User: How does a nanobody hold on to a site made mostly of loops, where aromatic rings sit among threonines and positive charges? The target is a Cupin 2 conserved barrel domain-containing protein from Amphimedon queenslandica.

Target: MASNLEVGEKIESFFTITRIYSSQDGESHFGTVKIKMKGKGDIGSISDIIPSTGLMFRETPSSYNYSWHTAPRRQFIVNLDASVQVTVSSGEKRILKEGEVFFVEDTTGKGHFSESVDGKVRRSVFLPVPDDYKLPTDC

Starting nanobody: QVQLVESGGGLVQAGDSLRLSCAASGRTDSVYHMGWFRQAPGKERERVASINLDDGGTDYADSVKGRFTISRDNAKRTLYLQMNTLKPEDTAVYYCAALDTGYEGYWGQGTQVTVSS

The predicted pose of the binder on its target:
Amino acid sequence: MASNLEVGEKIESFFTITRIYSSQDGESHFGTVKIKMKGKGDIGSISDIIPSTGLMFRETPSSYNYSWHTAPRRQFIVNLDASVQVTVSSGEKRILKEGEVFFVEDTTGKGHFSESVDGKVRRSVFLPVPDDYKLPTDC
Amino acid sequence: QVQLVESGGGLVQAGDSLRLSCAASGRTDSVYHMGWFRQAPGKERERVASINLDDGGTDYADSVKGRFTISRDNAKRTLYLQMNTLKPEDTAVYYCAALDTGYEGYWGQGTQVTVSS
């Protein structure tokens, strides 16, 4: 047993994604979702199954111009091949990059503003969740 | 599948009021968000006011708060923008816009508002 090496190496692993949500006063915010990852070894790690009500594919042109809005439903979004800049009601901005997963749930309030940052068509996958899904926040 | 037609623009003097209307037609059942946007020459299009059709929540650009009011008449499928105390910097083409739950965006052709000093 490599006791001193192995004792300090058991670290919980998370898949961390950006969250967009509304507080009770109607302001929108960036937050964090930490999805717990299980397993190690040759096959890597995997989360528990997260329920989804469906799958949508979207292509957003770089000229897309209805950018300031609330989310129509609670959903994961996976950017496949382009970035998007999101602005929340305080004016805080983040670039959500190609390959990034994020969760939008600001279905009420002031909403957020989205705009293209790289001049290309953005392909993405939307995965709505059931209305009663409990988001794993602040693990 | 959604058509938006604005009306009510024109030439007015500073301090005047103006009311814009936006008639929505077509498949409007899935529209959940609407707004007014404007674009002055040489500037980017900016949001002026918006309304969430699910909860009635509204939001305004800082430059128009207290002067402009967005409202709707669901029976007539009409969106309004009441613009009071108009200023020369409000001069722009004003666009009505709608977003449906499939993220399809719809725009009107715009109506010119010109405010002379």

Reply: It has to cover the nonpolar surfaces while giving buried polar groups hydrogen-bond partners. All structures and outcomes here are computed, not measured. Numbering runs sequentially along each chain, not by an antibody scheme.

User: Can you tell me how binding shifts, if at all, with G35R in the binder?

Reply: It is predicted to shift downward. G35, in CDR1, grazes target Y66, and the arginine design has no reliable pose. There may be too little room for a long side chain.

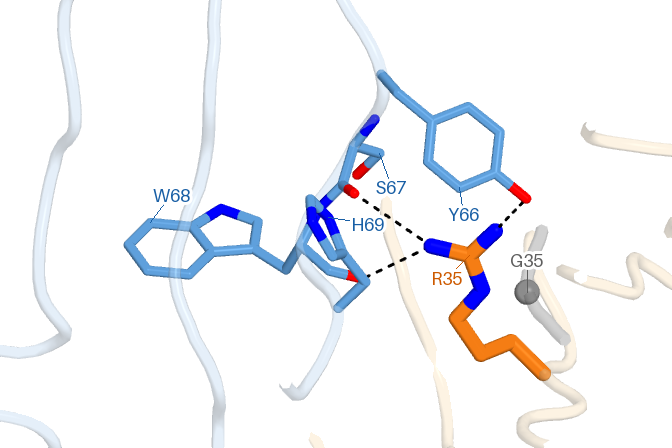
G35R near target Y66, W68 and H69, with the old side chain gray, the new one orange and target residues blue. Only one of the repeated predictions is pictured each time, with dashes for its possible hydrogen bonds; a bond that most other predictions lack is treated as absent in the text.

User: Would D55N/A98W be a step backward?

Reply: Yes, predicted binding worsens. Binder D55 lightly touches target T108, and binder A98 target Y66. The altered design finds no clear placement, and neither change can be blamed alone.

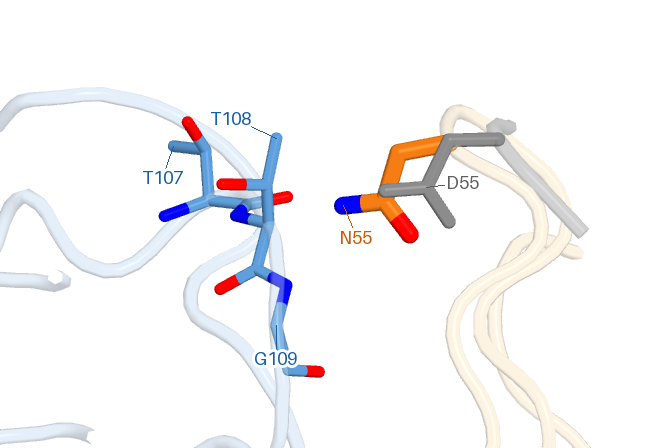
D55N, overlaid on the earlier pose, beside target T107, T108 and G109.

User: Would Y103R strengthen the binder's grip?

Reply: No, it greatly weakens the modelled grip. Y103, in CDR3, lies against target R58, P72 and F126, and its backbone hydrogen-bonds to R58. Arginine gives no dependable pose, perhaps because it brings a positive charge beside another.

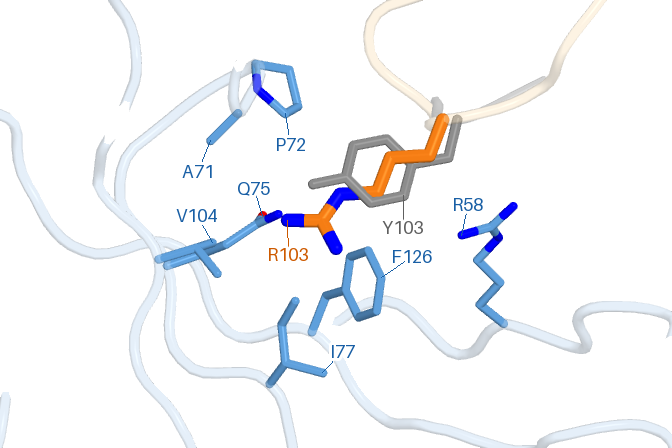
Y103R, overlaid on the earlier pose, among target R58, P72, Q75 and F126.

User: Does Y32F/D54N compromise recognition of the target?

Reply: No, predicted recognition improves, and both changes carry forward. Binder F32 gives up tyrosine's hydrogen bond to the target's T70 backbone but still covers A71 and P72. Binder N54 brushes target A71, P72 and T107, where aspartate has no steady contact. Binder H33 and N52 gain packing against target T70, and binder D55 against target T108, though Y103 loses its backbone bond. A closer fit may explain the gain, but the credit belongs to the pair.

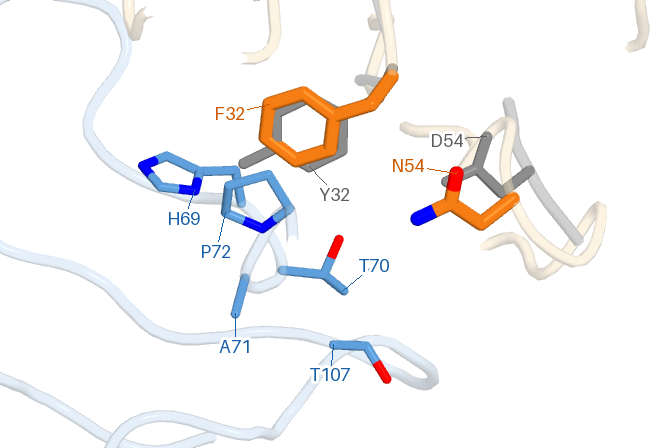
Y32F/D54N beside target T70, A71, P72 and T107.

User: Would one anticipate H33Q binding less well than the best design so far?

Reply: Yes, much weaker binding is predicted. Binder H33 hydrogen-bonds to target Y66 through both backbone and side chain, and rests against Y66, H69 and T70. Glutamine leaves the pose uncertain, suggesting that polarity alone cannot replace the ring.

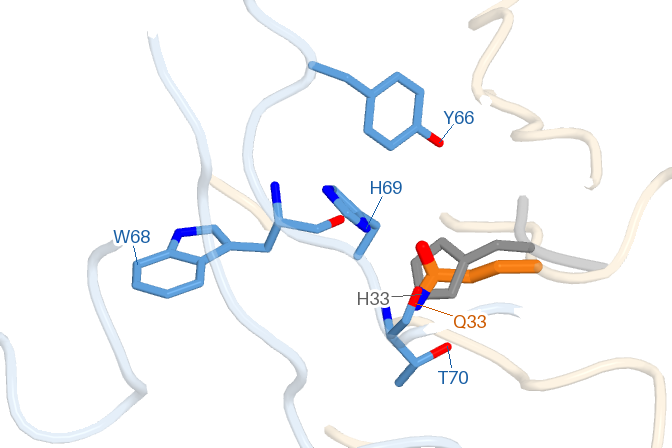
H33Q with target Y66, W68, H69 and T70.

User: How does binding shift, if at all, with D55Y?

Reply: Computed binding shifts sharply downward. D55, in CDR2, sits against target T108, whereas the tyrosine design has no trustworthy pose. The ring may be too bulky for this spot.

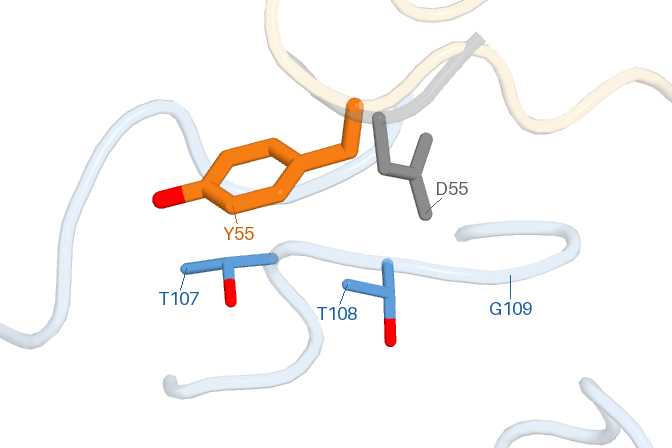
D55Y, overlaid on the earlier pose, near target T107, T108 and G109.

User: Would L99Q be a step backward?

Reply: Yes, a large one in the prediction. L99, in CDR3, presses against the rings of target Y66 and H69. Glutamine yields no convincing complex, plausibly because an amide is costly to bury there.

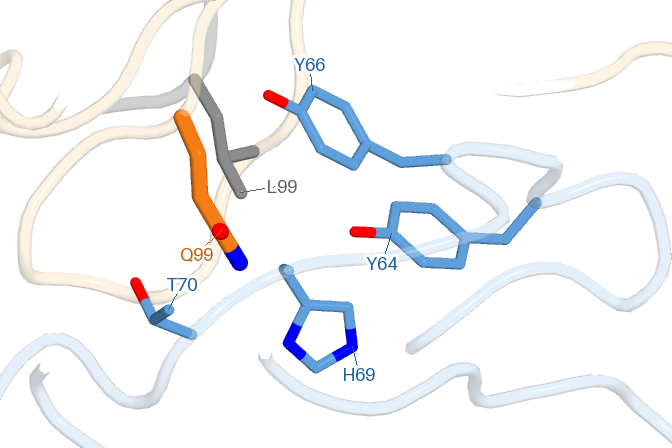
L99Q near target Y64, Y66 and H69.

User: Would T101W/Y103L strengthen the grip?

Reply: No, the predicted grip weakens. Binder W101 keeps the backbone bond to target R73 but loses threonine's contact with P72. Binder L103 retains tyrosine's packing partners and adds backbone bonds to target R58 and Y64, yet loses a hydrogen bond to Q75. Binder H33 also slips off target T70. Either change could be responsible.

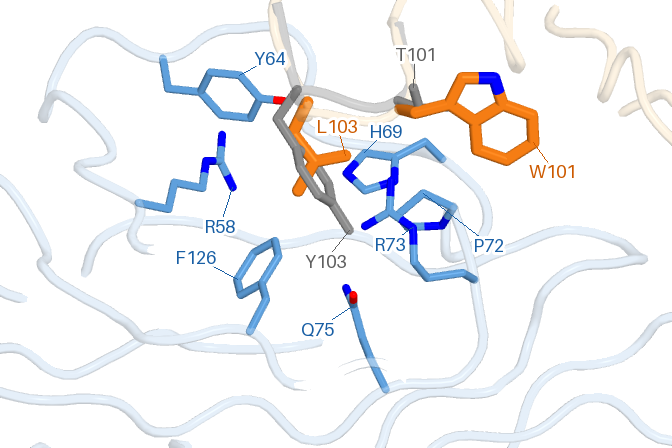
T101W/Y103L with target R58, P72, R73, Q75 and F126.

User: Does Y103I compromise recognition?

Reply: Yes, modelled recognition suffers. Isoleucine also makes backbone bonds to target R58 and Y64, but loses the Q75 bond and the H69 contact, while binder H33 and N52 stop packing against target T70. Tyrosine's reach and hydroxyl seem to matter more than the added backbone bonds.

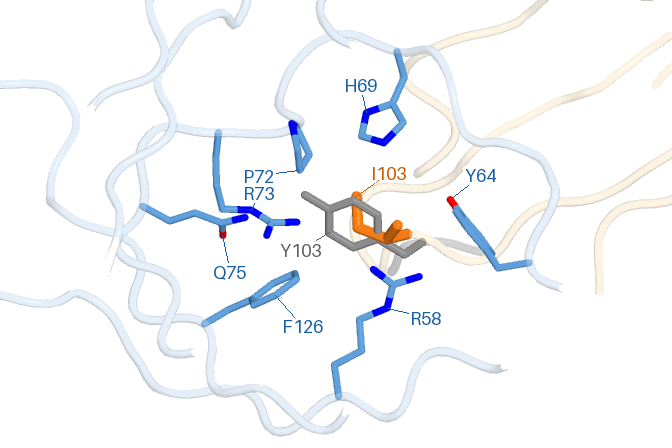
Y103I among target R58, Y64, H69, Q75 and F126.

User: Would one anticipate weaker binding from L99N?

Reply: Yes, far weaker binding is expected. Leucine covers target Y66 and H69, while asparagine, like glutamine, gives no reliable pose. Both results point to a need for nonpolar surface here.

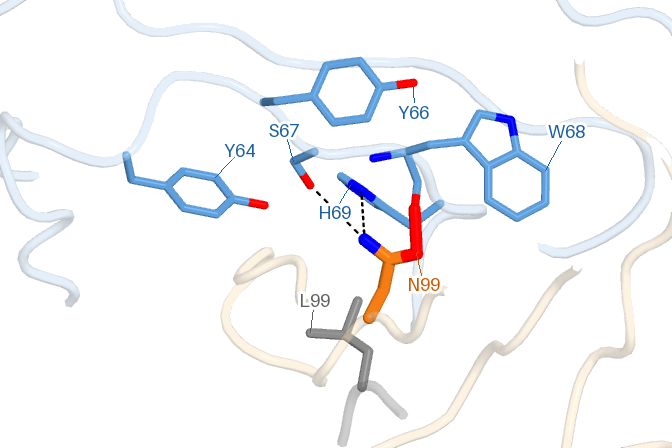
L99N beside target Y64, Y66 and H69.

User: Does binding shift at all with F32M?

Reply: It shifts steeply downward in the prediction. Binder F32 lies on target A71 and P72, and the methionine design cannot be placed with confidence. A flat ring probably suits proline better than a flexible chain does.

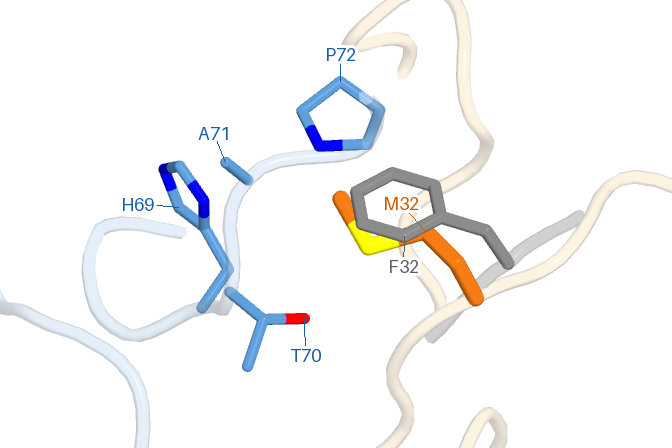
F32M next to target T70, A71 and P72.

User: Would G57Y be a step backward?

Reply: No, it is a predicted step forward and joins the best design so far. G57, in CDR2, has no lasting contact, whereas tyrosine reaches target G26, G109 and K110. Glycines leave their backbone exposed and lysine has a long hydrocarbon stem, which likely makes a good seat for a ring.

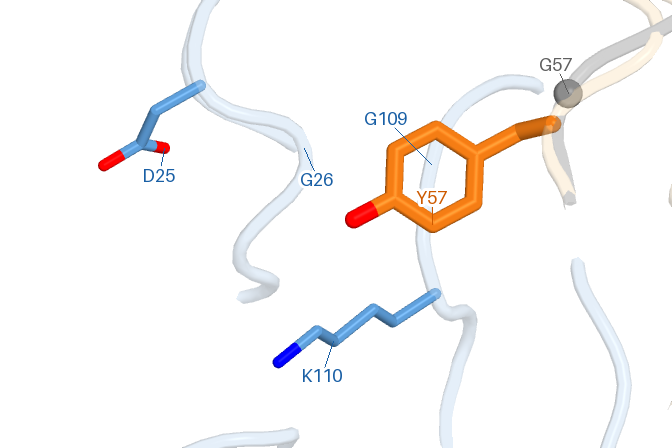
G57Y with target D25, G26, G109 and K110.

User: Would Y57I strengthen the grip?

Reply: No, the computed grip weakens. Isoleucine keeps only target G109, losing G26 and K110, and binder N52 loses its hydrogen bond to target T70. The branched chain apparently cannot span the patch.

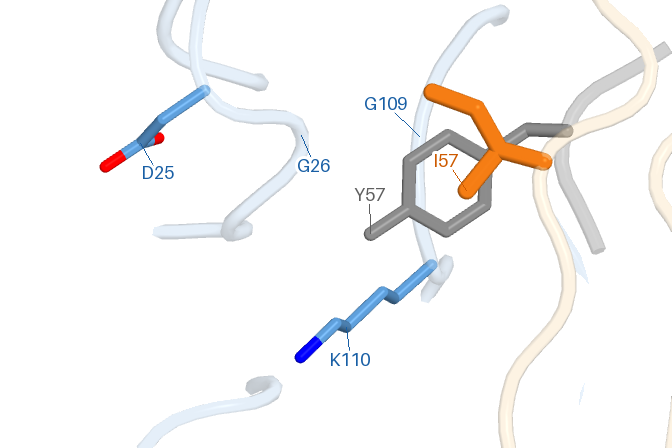
Y57I near target G26, G109 and K110.

User: Does G102N compromise recognition?

Reply: No, recognition is predicted to improve, so the change stays. Binder G102 skims target R73, and asparagine has no steady contact, so the contacts do not explain the gain. An effect on the shape of CDR3 is one possibility.

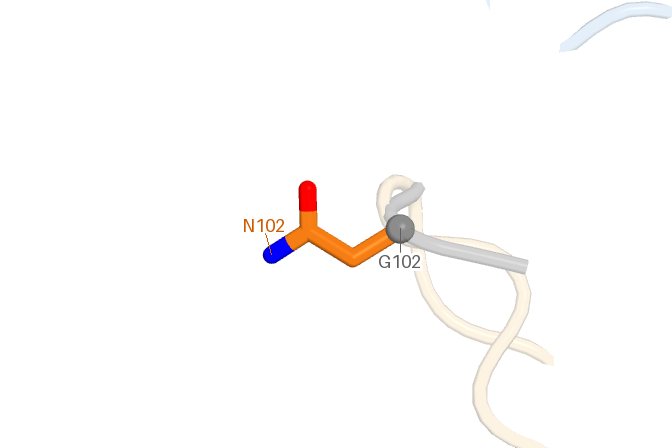
G102N, with no target residue close enough to draw.

User: Would one anticipate V31I binding less well than the best design so far?

Reply: No, comparable binding is predicted. Neither side chain at this CDR1 position consistently touches the target, and valine stays.

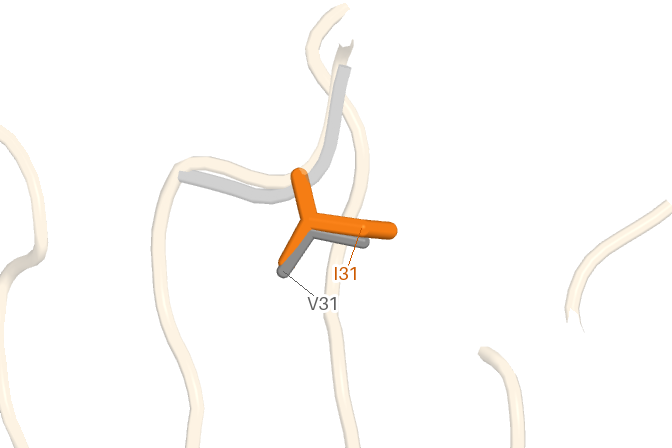
V31I, with no target residue near enough to show.

User: How does binding shift, if at all, with H33Y/E104R?

Reply: Predicted binding shifts far downward. Binder Y33 keeps target H69 but trades histidine's Y66 and T70 contacts for W68, packing against it and bonding to its backbone. Backbone bonds to target Y66 pass from binder M34 and G35 to A98 and Y106, suggesting a rearranged interface. Binder position 104 has no steady contact either way, though its charge reversal could contribute.

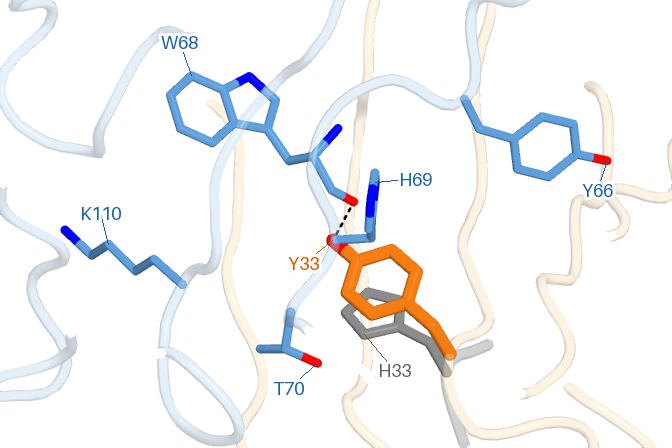
H33Y beside target Y66, W68, H69 and T70.

User: Would Y57L/T101Q be a step backward?

Reply: Yes, modelled binding worsens greatly. Binder L57 holds target G109 and K110 but misses G26. Binder Q101 preserves threonine's contacts with target P72 and R73, and binder W107 gains a hydrogen bond to target N65. Losing the ring may matter, but these modest differences do not explain so large a drop.

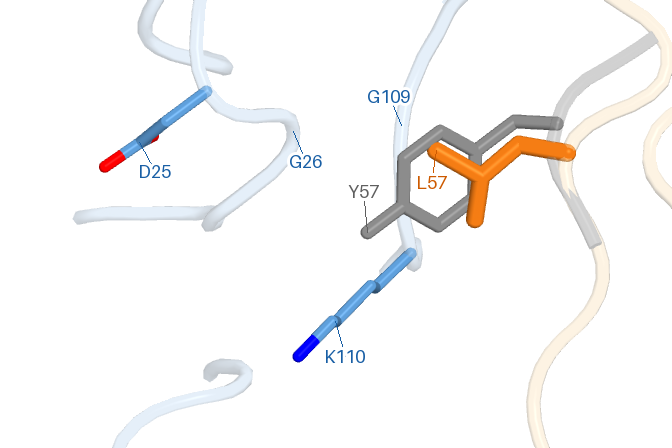
Y57L with target G26, G109 and K110.

User: Which design comes out best overall?

Reply: The one carrying Y32F/D54N/G57Y/G102N. It is predicted to bind far better than the starting nanobody, with a confidently modelled interface.

Its sequence: QVQLVESGGGLVQAGDSLRLSCAASGRTDSVFHMGWFRQAPGKERERVASINLNDGYTDYADSVKGRFTISRDNAKRTLYLQMNTLKPEDTAVYYCAALDTNYEGYWGQGTQVTVSS

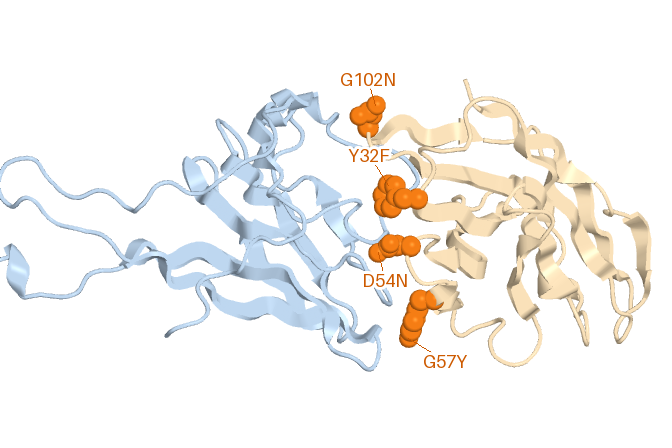
The final complex, with the target pale blue, the binder pale orange and the Y32F/D54N/G57Y/G102N side chains as orange spheres.

User: What does this target want from a binder?

Reply: The predictions favor a close fit around target Y66 and H69, with histidine at binder position 33, nonpolar leucine at 99 and glycine at 35. Binder framework residues help, with F37 and W107 against target Y66 and R47 against target W68.

Around that center they favor aromatic rings on the binder: F32 over target A71 and P72, Y57 across target G26, G109 and K110, and Y103 against target R58, P72 and F126, with a hydrogen bond to Q75. Compact polar residues at binder 52, 54 and 55 suit the target's T107 to G109 loop, and asparagine is favored at 102 for unclear reasons.

They disfavor amides at binder 33 or 99, arginine at 35, tyrosine at 55, and replacing the rings at 32, 57 or 103, even with the nonpolar chains tried here.